A strand rich in glycine gives a binder few side chains to grip, so contact has to come from close packing and backbone hydrogen bonds. Such a strand ran through this site on a peptidase A2 domain-containing protein from a Candidatus Bathyarchaeota archaeon. All structures and binding changes described here were computed, and none was confirmed by measurement.

Target: MVAPMDISERIARLKACKRMKTMRIYGWIIAFSHVGSFQASAARALIDVGADVAIVGSEDKGEILISIRSSNEFYNRTDVHLGRDIASPLGNLLQGIGGGHTTSAGVNGAGDLETAFKYAAKMLKEKLRNHPRQ

Starting minibinder: MSESDGKVSPEERARKDAALIERLERLIKAAEEGPDKFAAAVKESGDPLAQVGADQSFEERLEFIREQLEILRERQRRR

The two are predicted to dock like this:
């Protein structure tokens, strides 16, 4: 039996769903959202409800924390490696550090969250040009 | 004196990297006490790098953290 999820984490996941903004990039559904804590769990929640890639962050006193998740289908069809292709270069642009694996990545950086999301969207557009969802 | 236009000063970046190094080193120490201690420490950390791979094996998660730690340590050495 899996332990019940803490109520703070449950609320963060619900807030992320309520606040999410989606865009279509060559047919793939990219969800952006923000929550003050539990960004990784919130990003997984957005994948669970239907996003192909979920990018959830927080901004506090100039520090940016971002969790990035994608579905296995997205990786298998696009070969986009979230750590190598998105999080690492994003970390560099935000004067911080980013990294991760094929479907799970994180970024610690500086600046404002809206600008960070624009960078991520641009990187995804560049990586997905030849991999439309169809 | 740091500029205020969203750019982090070299001194502030060094302090942030040092703090992250300390957090990652604590995770490595927790791993020496076993997978359960490591998993609890990762969940408590709140840092998105520390939470990458929550659904991966203990060994895979530890390897990732060591890789990030080495990147940060090399950055500090160049300062």
């Amino acid at each position: 039996m899996v332990a019940p999820m803490d109520i703070s984490e449950r609320i963060a996941r619900l807030k992320a769903c309520k606040r999410m903004k989606t865009m279509r990039i060559y047919g793939w559904i990219i969800a952006f959202s923000h929550v003050g804590s539990f960004q990784a769990s919130a990003a997984r929640a957005l994948i669970d409800v239907g996003a192909d890639v979920a990018i959830v962050g927080s901004e506090d006193k100039g520090e940016i924390l971002i969790s990035i998740r994608s579905s296995n289908e997205f990786y298998n069809r696009t070969d986009v490696h979230l750590g190598r292709d998105i999080a690492s270069p994003l970390g560099n642009l935000l004067q911080g550090i980013g990294g991760g694996h094929t479907t799970s990545a994180g970024v610690n950086g500086a600046g404002d969250l809206e600008t960070a999301f624009k960078y991520a969207a641009k990187m995804l557009k560049e990586k997905l040009r030849n991999h439309p969802r169809q | 004196m740091s500029e205020s236009d969203g750019k982090v000063s070299p001194e502030e970046r060094a302090r942030k990297d040092a703090a992250l190094i300390e957090r990652l080193e604590r995770l490595i120490k927790a791993a020496e006490e076993g997978p359960d201690k490591f998993a609890a420490a990762v969940k408590e950390s709140g840092d998105p790098l520390a939470q990458v791979g929550a659904d991966q094996s203990f060994e895979e998660r530890l390897e990732f953290i060591r890789e990030q730690l080495e990147i940060l340590r090399e950055r500090q050495r160049r300062r």

The binder's loop from D47 to Q56 lay across the target's strands, while its third helix covered target residues G96 to H101. Each variant was built on the incumbent, the best design so far.

## Variant 1

The G6->L/L20->I/F64->T variant was predicted to bind less avidly than the starting design. Binder G6 and L20 had only grazed the target, whereas F64 had rested on target G99, G100 and H101. The variant had no reliable pose, and no single mutation could be blamed.

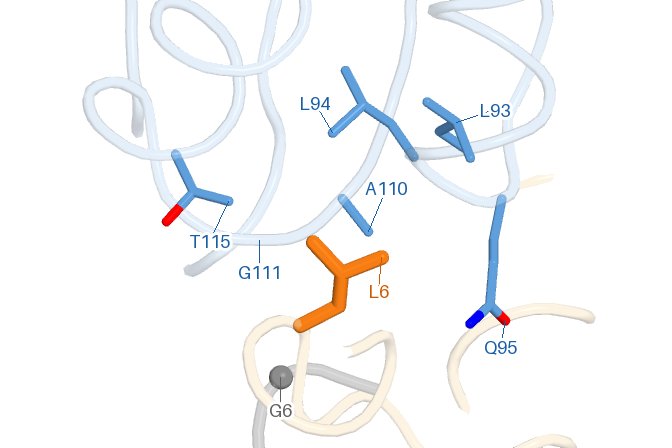
G6->L near target Q95, A110 and G111, with the old side chain gray, the new one orange and target residues blue. These views use one predicted model apiece and draw its polar contacts as dashes; the description keeps to bonds found in a majority of the models.

## Variant 2

V52->N sharply reduced predicted binding. The binder's valine had nestled against target G100, H101, S104 and A105, and with asparagine no dependable pose emerged. A polar amide probably paid a cost for shedding water in this snug spot.

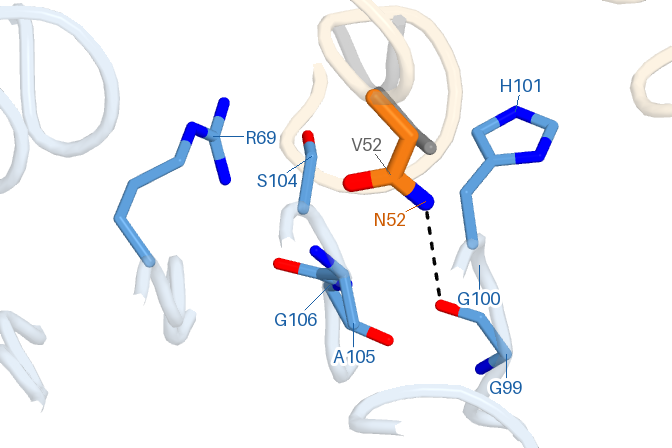
V52->N among target G100, H101, S104 and A105.

## Variant 3

For F64->V, the prediction was weaker binding. Valine still reached target G100 and H101 but lost G99, and binder Q56 lost its hydrogen bond to target H101. New packing elsewhere did not compensate. A flat ring seemed better suited to covering glycines than a short, branched side chain.

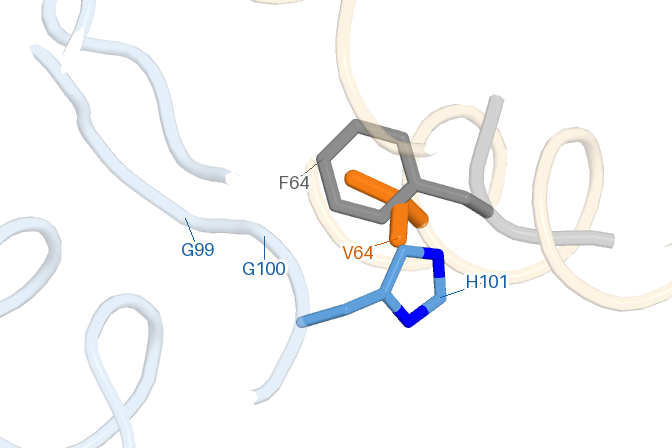
F64->V beside target G99, G100 and H101.

## Variant 4

Introduced into the incumbent, L20->K produced a predicted loss in binding. Leucine, in the first helix, had brushed target I97. Lysine packed on target N108, and other contacts appeared, including a hydrogen bond from binder R13 to target Q95. These gains left the decline unexplained.

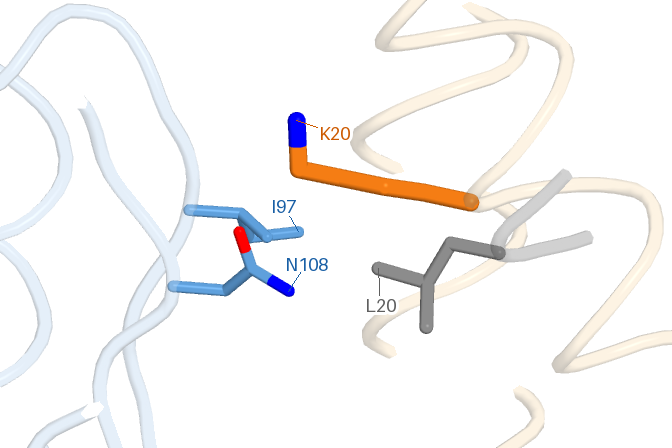
L20->K near target I97 and N108.

## Variant 5

In the model, Q51->M left binding about the same. Both residues packed on target A40 and hydrogen-bonded to target R69 through the backbone, which suggested that the glutamine amide was dispensable. The starting design remained the incumbent.

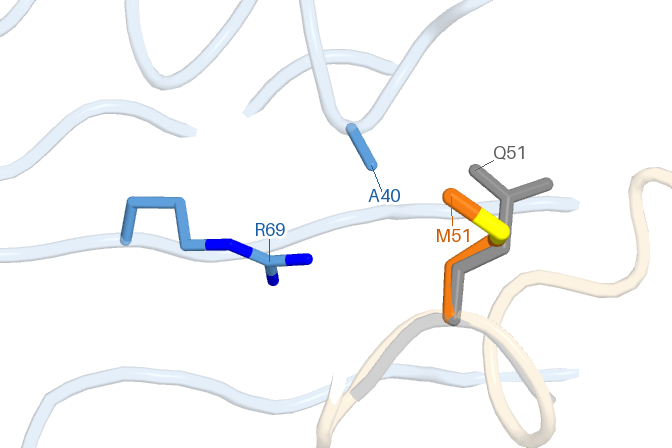
Q51->M beside target A40 and R69.

## Variant 6

In silico, V8->I improved affinity. Valine, in the binder's N-terminal loop, had skimmed target Q95 and A110, and isoleucine's extra carbon plausibly allowed its firmer packing on A110. Binder L20 also settled on target N108, and binder R23 formed a salt bridge with target E63. This variant became the incumbent.

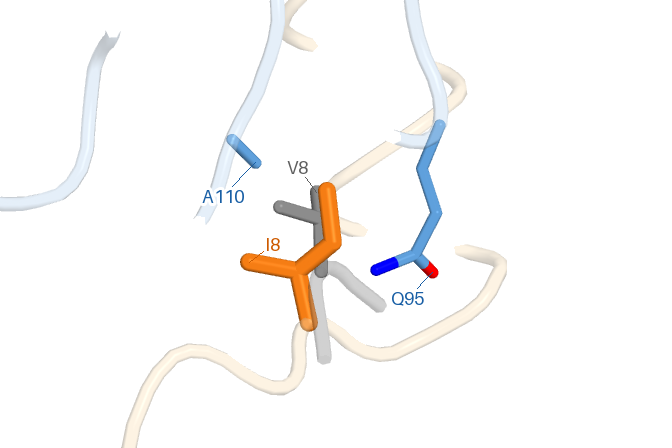
V8->I near target Q95 and A110.

## Variant 7

The P48->W variant was expected to bind far less avidly than the incumbent. The binder's proline had packed on target L65 and I66, and the variant could not be placed with confidence. The bulky indole may not have fitted, or the loop may have needed proline's rigidity.

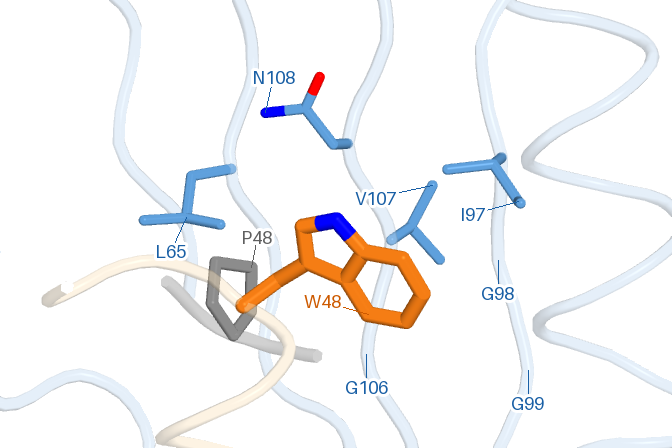
P48->W near target L65, G106 and N108.

## Variant 8

V52->K greatly weakened modelled binding. Valine's seat on target G100, H101, S104 and A105 gave way to an uncertain pose, as it had with asparagine. Together, the two results suggested that this position needed a compact, nonpolar side chain.

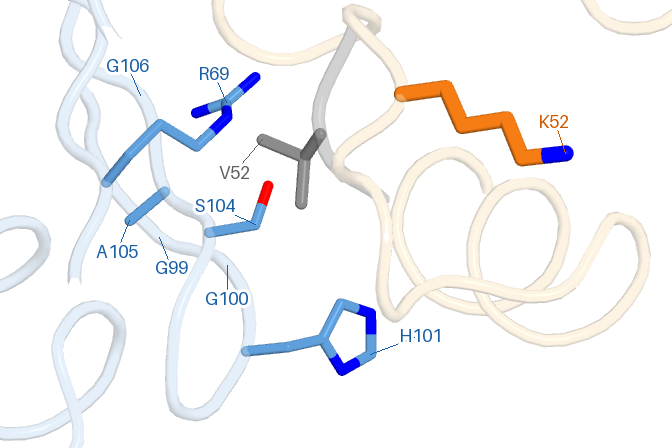
V52->K among target G100, H101, S104 and A105.

## Variant 9

For Q56->Y, the computed result was reduced binding. The binder's glutamine had both packed on target H101 and hydrogen-bonded to it, whereas tyrosine kept only the packing. Its rigid ring presumably could not put a polar group where the flexible amide had been.

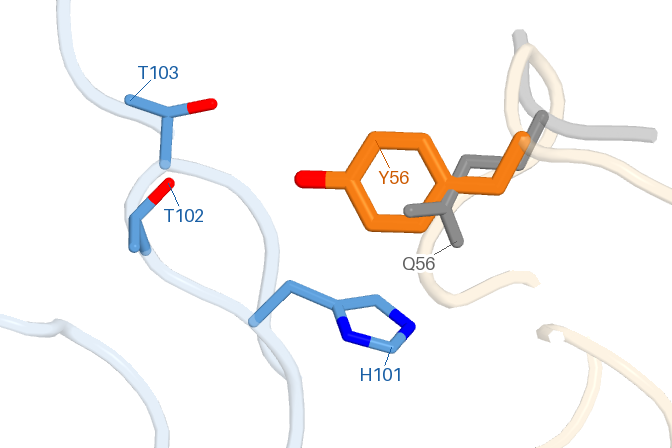
Q56->Y beside target H101, T102 and T103.

## Variant 10

R75->F produced a loss in predicted binding. From the third helix, arginine had donated a hydrogen bond to the backbone of target G96. Phenylalanine, with no side-chain donor, made only glancing contact there.

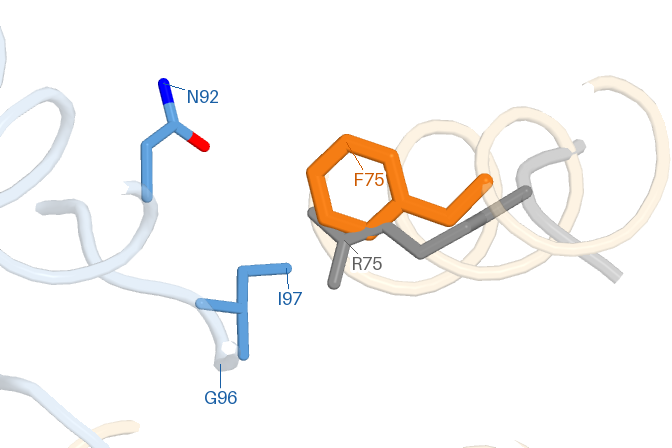
R75->F near target N92, G96 and I97.

## Variant 11

In the model, R75->Q left the binder much worse at binding. Glutamine merely brushed target G96 and I97, and the contacts of binder L20 with target N108 and binder R23 with target E63 disappeared. Since glutamine can donate hydrogen bonds too, arginine's reach or charge probably mattered.

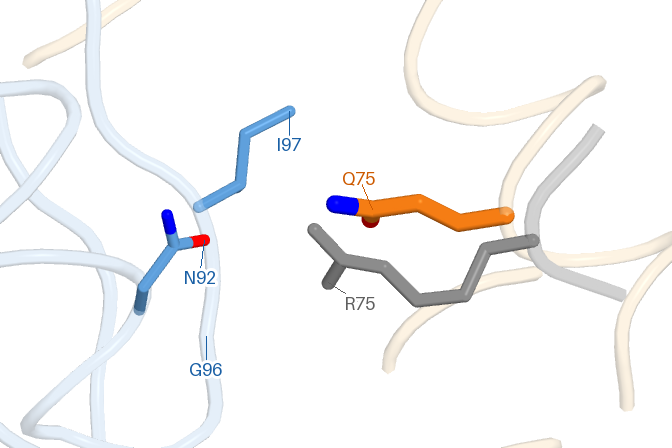
R75->Q near target N92, G96 and I97.

## Variant 12

With L20->A, computed affinity fell steeply. Leucine had packed on target N108, while alanine made no lasting contact. Binder L49 gained target I97, but the salt bridge to target E63 vanished, as did packing of binder R13 on target Q95 and binder P48 on target I66. Given the lysine result, both bulk and nonpolar character seemed useful here, perhaps for positioning the first helix.

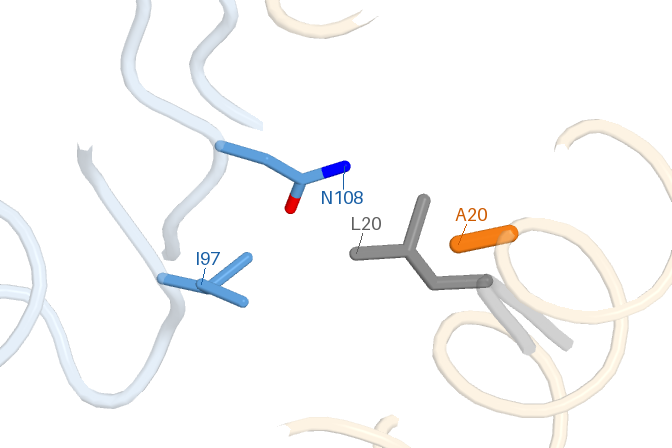
L20->A near target I97 and N108.

## Variant 13

The D47->E variant was predicted to bind more avidly than the incumbent. Aspartate had hydrogen-bonded to target N108 in the starting design but by now scarcely reached it. Glutamate, longer by a methylene, restored the bond, which apparently outweighed the lost packing of binder L49 on target G106. This variant became the incumbent.

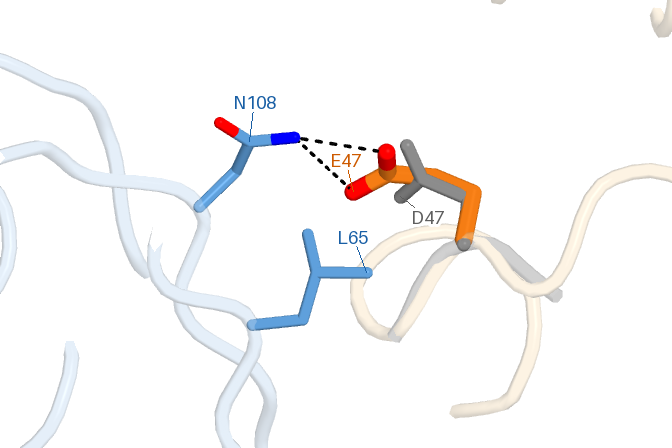
D47->E beside target L65 and N108.

## Variant 14

R23->F/G53->L/Q56->Y severely reduced predicted binding and left no trustworthy pose. Binder R23 had paired with target E63, the G53 backbone had hydrogen-bonded to target S104, and Q56 had bonded to target H101. Tyrosine alone had been unfavorable earlier. Losing the charge or crowding the loop may have added to that, but those effects could not be separated.

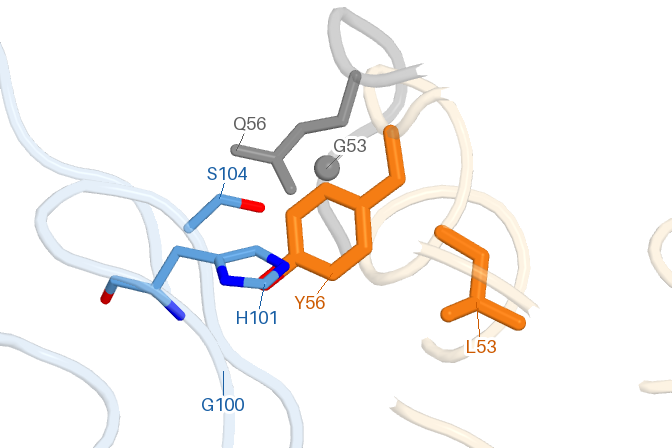
Q56->Y and G53->L near target G100, H101 and S104, with the variant laid onto the earlier design's pose.

## Variant 15

For K7->R/K16->R/R78->K, the prediction was enhanced binding. Binder R7 lightly touched target Q95, where lysine had made no steady contact. R16 packed on target A110 as K16 had, position 78 stayed out of contact, and binder K43 lost a salt bridge to target D6. The contacts did not explain the gain or single out a mutation. All three were carried into the new incumbent.

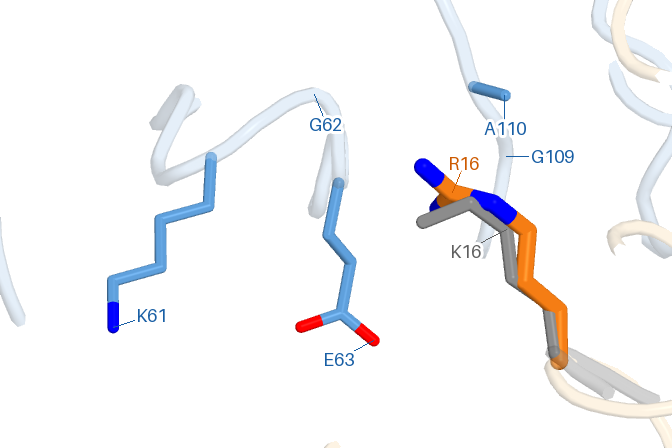
K16->R near target E63, G109 and A110.

## Variant 16

Introduced together, I8->L/E47->D/Q68->K produced a predicted loss in binding. Binder L8 kept the backbone hydrogen bond to target Q95 and packed on target A110. K68 retained glutamine's packing on target I97 and bonded to the target's G98 backbone, while binder R16 gained bonds to target N108 and G109. However, D47 gave up glutamate's bond to target N108, and binder K43, V52 and F64 lost packing on target F38, S104 and H101, respectively. The shorter acid was a plausible contributor, given variant 13, but was not isolated here.

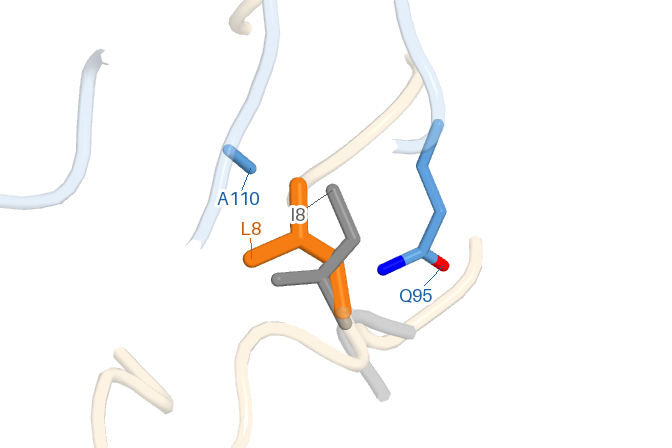
I8->L near target Q95 and A110.

## The resulting design

Variant 15 was the best overall, carrying K7->R/V8->I/K16->R/D47->E/R78->K. It had a confidently modelled interface and was predicted to bind far better than the starting design.

Final sequence: MSESDGRISPEERARRDAALIERLERLIKAAEEGPDKFAAAVKESGEPLAQVGADQSFEERLEFIREQLEILRERQRKR

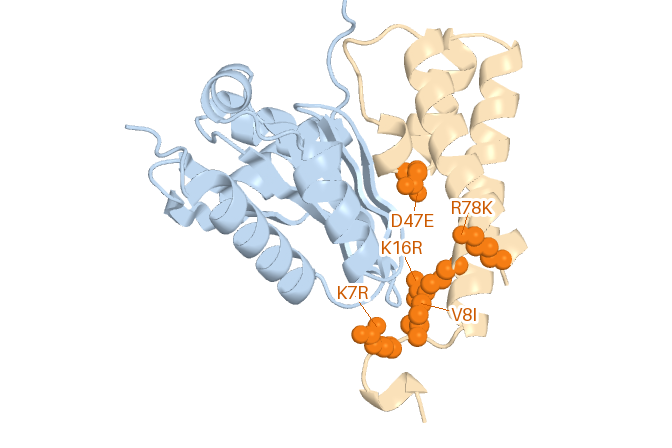
The whole final complex, with the target pale blue, the binder pale orange and side chains that differ from the start as orange spheres.

## What this target wanted

The predictions favored a close-fitting central loop, with binder P48 on target L65 and I66, a compact, nonpolar V52 against target G100 to A105, and G53 bonding to target S104. From the third helix, F64 covered the target's glycines, while Q68, I71 and L72 packed on target I97. Aliphatic bulk suited binder positions 8 and 20, and position 51 tolerated methionine.

Polar side chains seemed to need the right reach: binder E47 to target N108, Q56 to target H101, and R75 to the target's G96 backbone. Binder R23 added a salt bridge to target E63, though it was never mutated alone. The predictions argued against polar or charged residues at binder position 52, tryptophan at 48, alanine or lysine at 20, a smaller side chain at 64, and replacements that gave up the hydrogen bonds at 56 or 75.